The target was a DUF3598 domain-containing protein.

Target sequence: MPSSAPPRQRLLEVNGGCWEGLFHRLGPDGREIERFPTRLRVSDEDGTIEAALTYLNSGRTVPMRFREPPAAMQISDAGHWSLGMDRMGPWPWIAELCVVHGERRRRVVLRHGVERLESFTYAREWRPGTGDGGPATLLVAEIETIASGEASGSRWRLDDDVEVVIAPAPGQPGPVRVTLAWHPAGACPCRIERRYTPYGLLEPLPPD

Starting binder: NQTRMEIAIEQMKDPEIRELFRKFQAELAKKGFTYEVDEDDLDERRPNLSLLMHMFWQWLYEKGLV

All structures and effects described here were computed with a predictive model, and none was measured.

The first design put phenylalanine in place of the binder's Thr34 and arginine in place of its Glu62, and predicted affinity was far lower than at the start. Thr34, in the binder's strand, had made a backbone hydrogen bond with target Arg65. Glu62, in the third helix, had formed a salt bridge with target Arg87 and rested against Trp91. The model could not place the variant reliably, and this pair alone could not show which mutation was responsible.

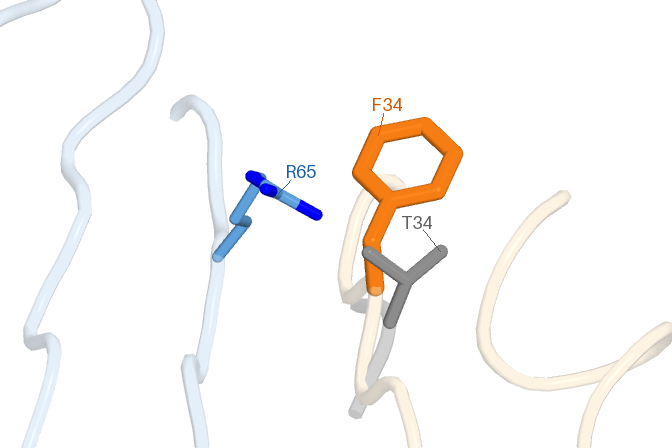
Phenylalanine in place of Thr34 near target Arg65, with the old side chain gray, the new one orange and target residues blue. The close-ups each come from a single predicted structure, whose polar contacts are dashed; a bond that most other predictions lack is treated as absent in the text.

With arginine in place of Tyr35, the binder was predicted to bind more weakly. This strand tyrosine had lain against target Val62 and Met64. No dependable pose emerged, but a charged side chain probably suited that hydrophobic patch poorly.

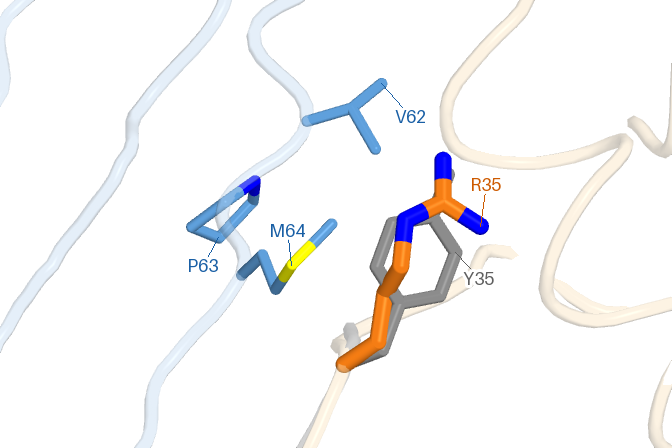
Arginine in place of Tyr35, with target Val62, Pro63 and Met64.

Arginine in place of Glu36 had a strongly negative predicted effect. The glutamate had paired its backbone with target Pro63 and formed a salt bridge with target Arg65. The variant's placement was uncertain, though reversing the charge plausibly turned attraction into repulsion.

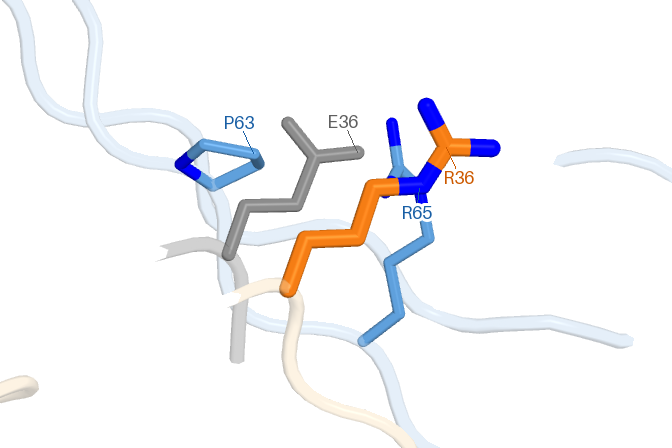
Arginine in place of Glu36, with target Pro63 and Arg65.

Next came alanine in place of Gly32 and methionine in place of Gln58, a design much less likely to bind, by the model. Gly32, in the loop before the strand, had only grazed target Arg65, Phe66 and Arg67. Gln58, in the third helix, had touched target Met85 and Trp91 and hydrogen-bonded to Asp86. Lost loop flexibility or a lost polar contact could have mattered, but there was no trustworthy pose to inspect.

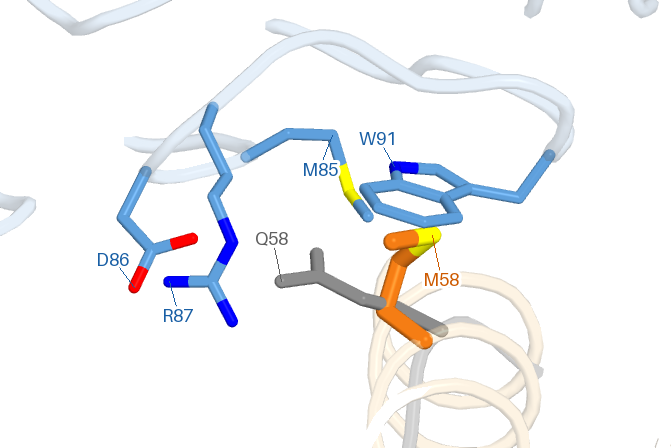
Methionine in place of Gln58, laid onto the earlier design's pose beside target Met85, Asp86, Arg87 and Trp91.

Tyrosine in place of Asp38, together with tryptophan in place of Gln58, made predicted binding far weaker. The pair removed a loop carboxylate that had bridged to target Arg60 and put a bulky ring where glutamine had bonded to target Asp86. The model settled on no clear complex, and either mutation could have been the cause.

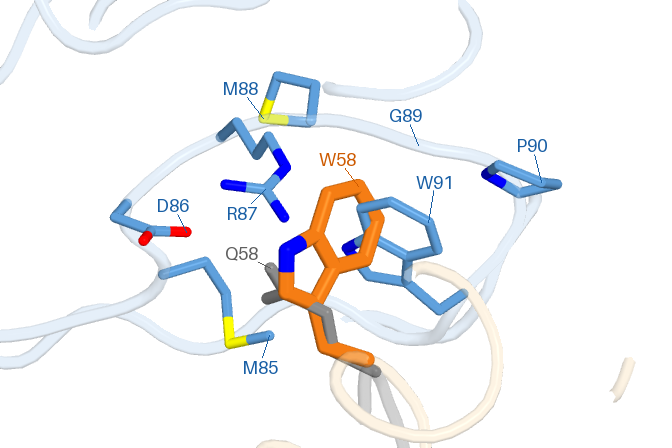
Tryptophan in place of Gln58, overlaid on the earlier design's pose with target Met85 through Trp91.

On its own, arginine in place of Glu62 gave much lower predicted affinity. It was therefore enough to cause a loss like that of the first design. Although no reliable pose was available, a likely reason was that a positive charge now faced target Arg87, the glutamate's former partner. The starting binder remained the running best.

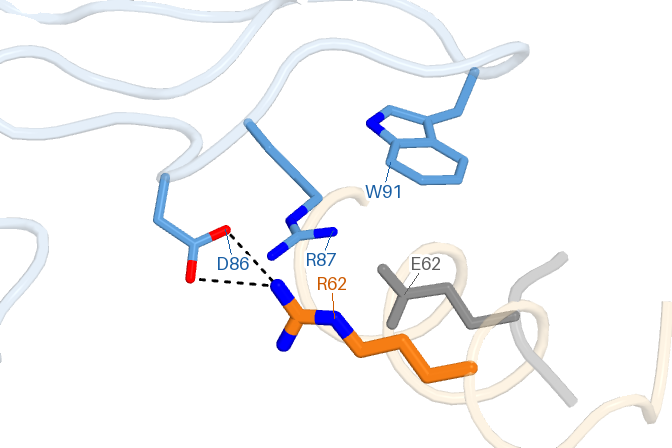
Arginine in place of Glu62, with target Asp86, Arg87 and Trp91.

A design with aspartate in place of Arg46 and tyrosine in place of Asn48 was predicted to bind far more tightly, and it became the running best. Arg46, in the loop before the third helix, had lain against target Tyr55 and close to the like charge of target Arg60. Aspartate removed that pairing and hydrogen-bonded to Tyr55. In the helix, Asn48 had hardly reached the target, whereas tyrosine settled against its Ala51, Leu53 and Met64.

Nearby contacts shifted too: binder Pro47 reached target Leu53, while binder Asp38 lost its salt bridge and Glu36 its backbone bond. Charge relief and better hydrophobic coverage were both plausible contributors, and both mutations were carried forward.

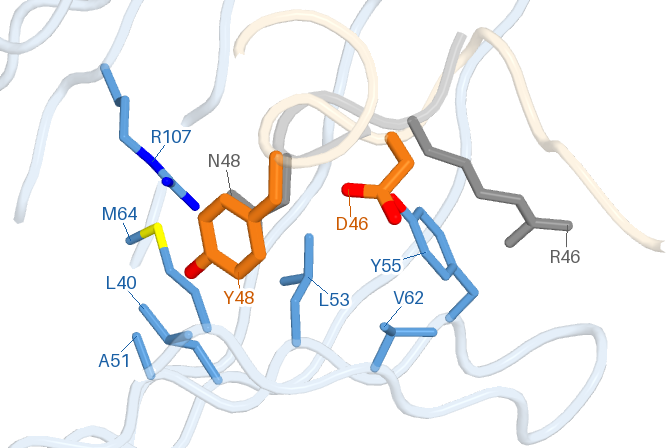
Aspartate in place of Arg46 and tyrosine in place of Asn48, with target residues including Ala51, Leu53, Tyr55 and Met64.

On that background, isoleucine in place of Gly32 lowered predicted affinity. The new side chain reached target Pro70, but binder Asp46 lost contact with target Tyr55. Since both designs that replaced Gly32 fared worse, this loop may favor a backbone shape that glycine adopts most easily.

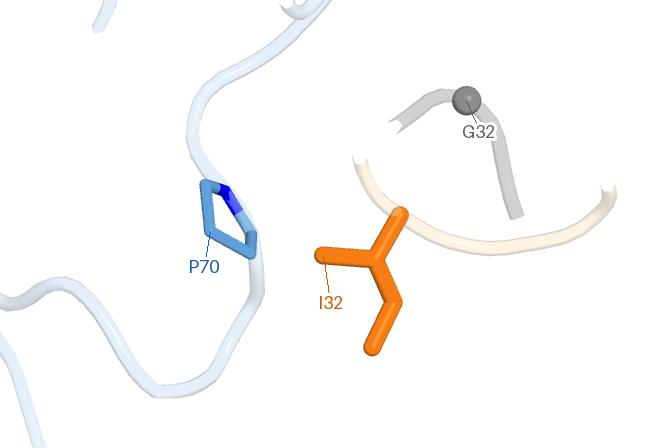
Isoleucine in place of Gly32, beside target Pro70.

Phenylalanine in place of Arg4 left predicted binding about the same, and it was not kept. This first-helix position still touched target Pro92 and held its backbone hydrogen bond to target Glu118, though it no longer packed against that glutamate. Binder Asp46 again let go of target Tyr55, suggesting that this loss alone did not explain the previous result.

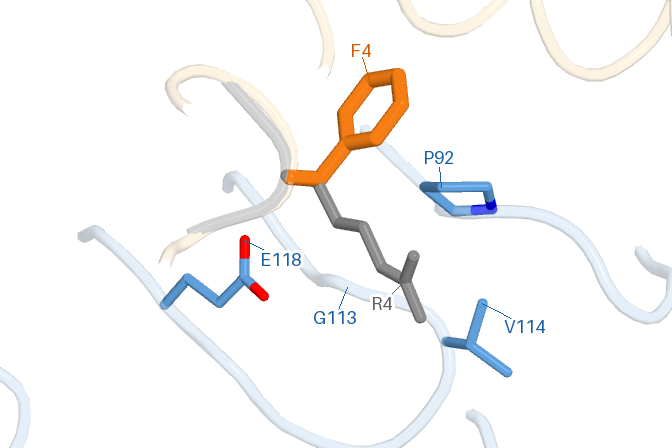
Phenylalanine in place of Arg4, with target Pro92, Gly113, Val114 and Glu118.

For histidine in place of Tyr48 with glutamine in place of Ser50, the predicted effect was negative. Histidine kept contact with target Met64 and hydrogen-bonded to the Val62 backbone, but gave up Ala51 and Leu53. Glutamine, also in the third helix, touched target Arg111 without serine's hydrogen bond, and binder Glu44 lost its backbone bond to the same arginine. Reduced packing, disturbed bonding around Arg111, or both could have been responsible.

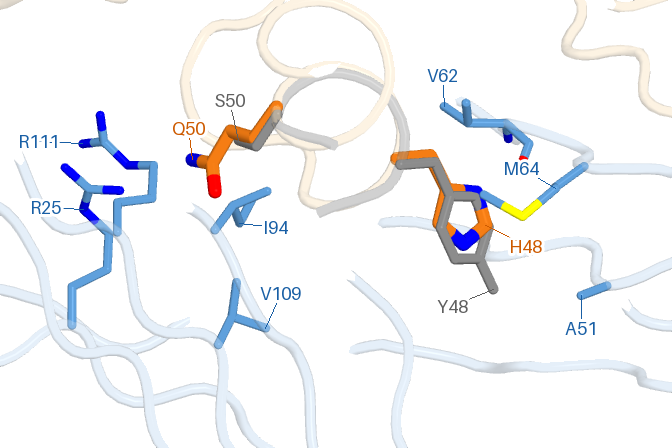
Histidine in place of Tyr48 and glutamine in place of Ser50, with target residues including Ala51, Val62, Met64 and Arg111.

Serine in place of Thr34 and tyrosine in place of His54 made no appreciable difference to predicted affinity, so the running best stood. Serine preserved the bond to target Arg65, as expected for a contact between backbones. Tyrosine, in the third helix, covered the same target residues as histidine: Met85, Pro92, Trp93 and Ile94.

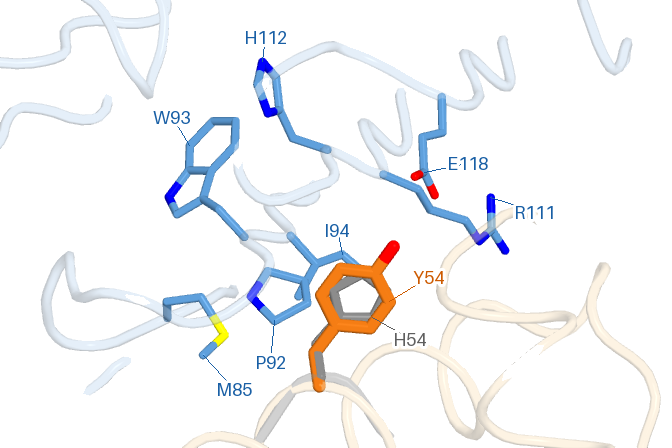
Tyrosine in place of His54, with target residues including Met85, Pro92, Trp93 and Ile94.

With isoleucine in place of Tyr35, predicted binding was stronger, and this design became the running best. Tyrosine had touched target Val62, Pro63 and Met64, while isoleucine touched only Met64. However, neighboring binder Glu36 regained its backbone hydrogen bond with target Pro63, even as binder Glu44 lost one to target Arg111. Beta-branched side chains favor strand geometry, so isoleucine may have improved the backbone pairing while keeping the position hydrophobic.

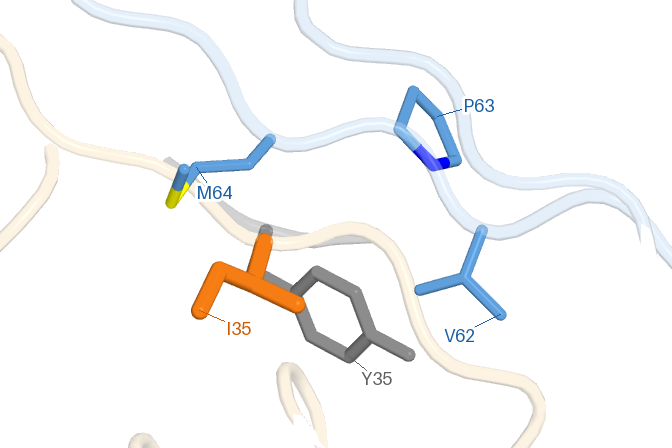
Isoleucine in place of Tyr35, with target Val62, Pro63 and Met64.

Lysine in place of Asn1 had an essentially neutral predicted effect and was dropped. Neither residue made lasting contact with the target from this end of the binder.

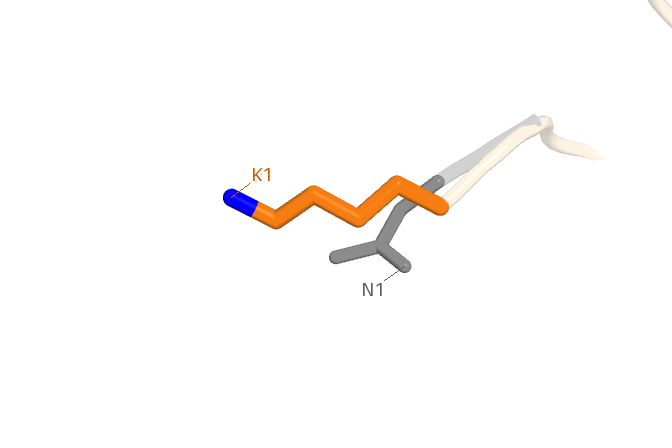
Lysine in place of Asn1, with no target residue near enough to draw.

Combining phenylalanine in place of Arg4 with tyrosine in place of Ile7 gave predicted affinity similar to the running best, and neither was retained. Phenylalanine again kept contact with target Pro92 and the backbone bond to Glu118. Position 7, also in the first helix, had no consistent target contact before or after. Binder Trp57 slipped off target Pro92 at no evident cost.

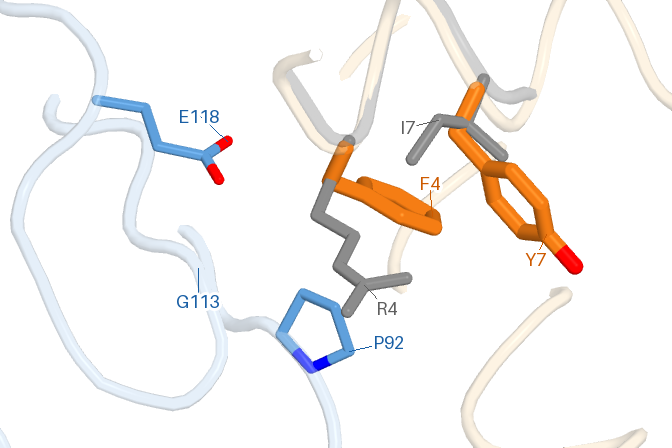
Phenylalanine in place of Arg4 and tyrosine in place of Ile7, with target Pro92, Gly113 and Glu118.

A design carrying alanine in place of Tyr48 and glutamine in place of Glu62 was about as likely to bind, by the model, and was not adopted. Alanine gave up nearly all of tyrosine's packing, and glutamine stayed against target Trp91 without the salt bridge to Arg87. Binder Asp43 and Glu44 gained contacts with target Arg60 and Arg111, respectively, but the contacts did not readily explain such tolerance. The result suggested that aspartate at 46 may have mattered more than tyrosine at 48 in their joint gain, and that position 62 tolerated losing its charge better than reversing it.

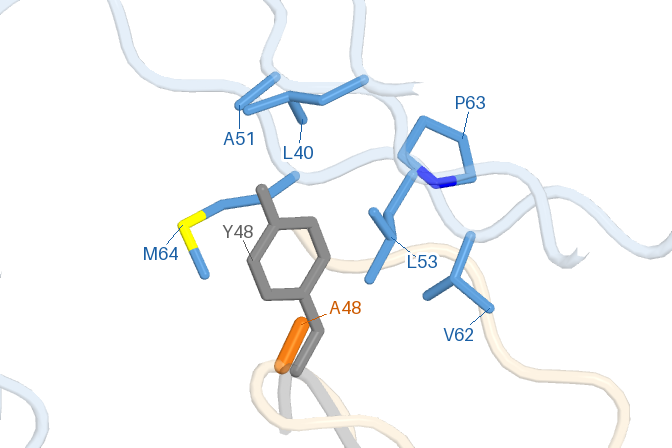
Alanine in place of Tyr48, with target residues including Ala51, Leu53, Val62 and Met64.

Valine in place of Ile35 plus methionine in place of Gln58 left predicted binding roughly level, and the running best stayed. Valine, also beta-branched, kept the contact with target Met64. Methionine lost the hydrogen bond to target Asp86 but lay against Met85, Arg87 and Trp91. This cast suspicion on alanine at 32 in the earlier methionine design, although the backgrounds differed.

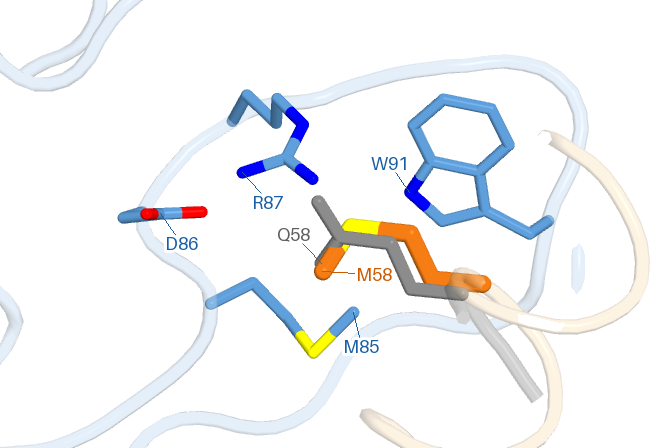
Methionine in place of Gln58, with target Met85, Asp86, Arg87 and Trp91.

With phenylalanine in place of Arg4 and arginine in place of His54, predicted affinity was practically unchanged, and neither mutation was kept. Phenylalanine behaved as before. Arginine retained histidine's packing partners, reached target Arg111, hydrogen-bonded to the backbones of target Trp93 and His112, and formed a salt bridge with target Glu118. The cost of desolvating and ordering a long, charged side chain may have offset those additions.

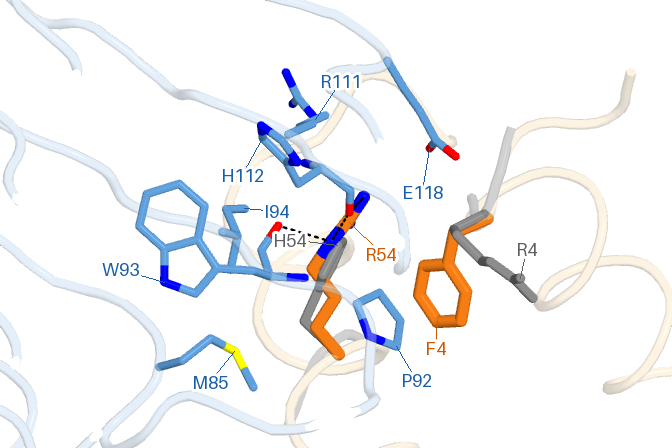
Arginine in place of His54 and phenylalanine in place of Arg4, with target residues including Pro92, Trp93, Arg111, His112 and Glu118.

The best design overall had isoleucine in place of Tyr35, aspartate in place of Arg46 and tyrosine in place of Asn48. It was predicted to bind far more tightly than the start, with a confidently modelled interface.

Final binder: NQTRMEIAIEQMKDPEIRELFRKFQAELAKKGFTIEVDEDDLDERDPYLSLLMHMFWQWLYEKGLV

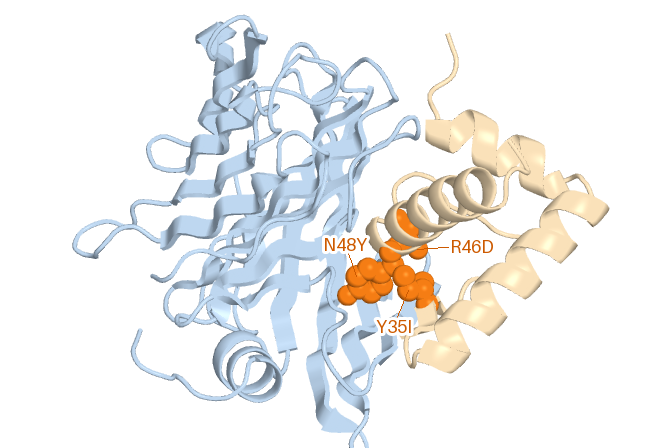
The whole final complex, with the target pale blue, the binder pale orange and side chains that differ from the start as orange spheres.

Taken together, the predictions favored a binder whose strand paired through positions 34 and 36 with the backbone of target Arg65 and Pro63. They preferred a beta-branched hydrophobic residue at 35, against target Met64, and glycine at 32 ahead of the strand. Near the target's arginines, they favored glutamate at 36, aspartate at 46 (tested only alongside a change at 48), and glutamate or possibly glutamine at 62. Arginine was the residue to avoid at 35, 36 and 62, and probably at 46.

The binder's third helix supplied much of the remaining modelled interface. Its Pro47 and Leu51 covered nonpolar target surface, Ser50 hydrogen-bonded to target Arg111, and Trp57 and Tyr61 lay along target Pro90 to Pro92, though none of these was varied alone. Within paired mutations, the predictions accepted tyrosine or alanine at 48, histidine, tyrosine or arginine at 54, and glutamine or methionine at 58. Compatible charges and a well-paired strand appeared to count for more than simply adding contacts.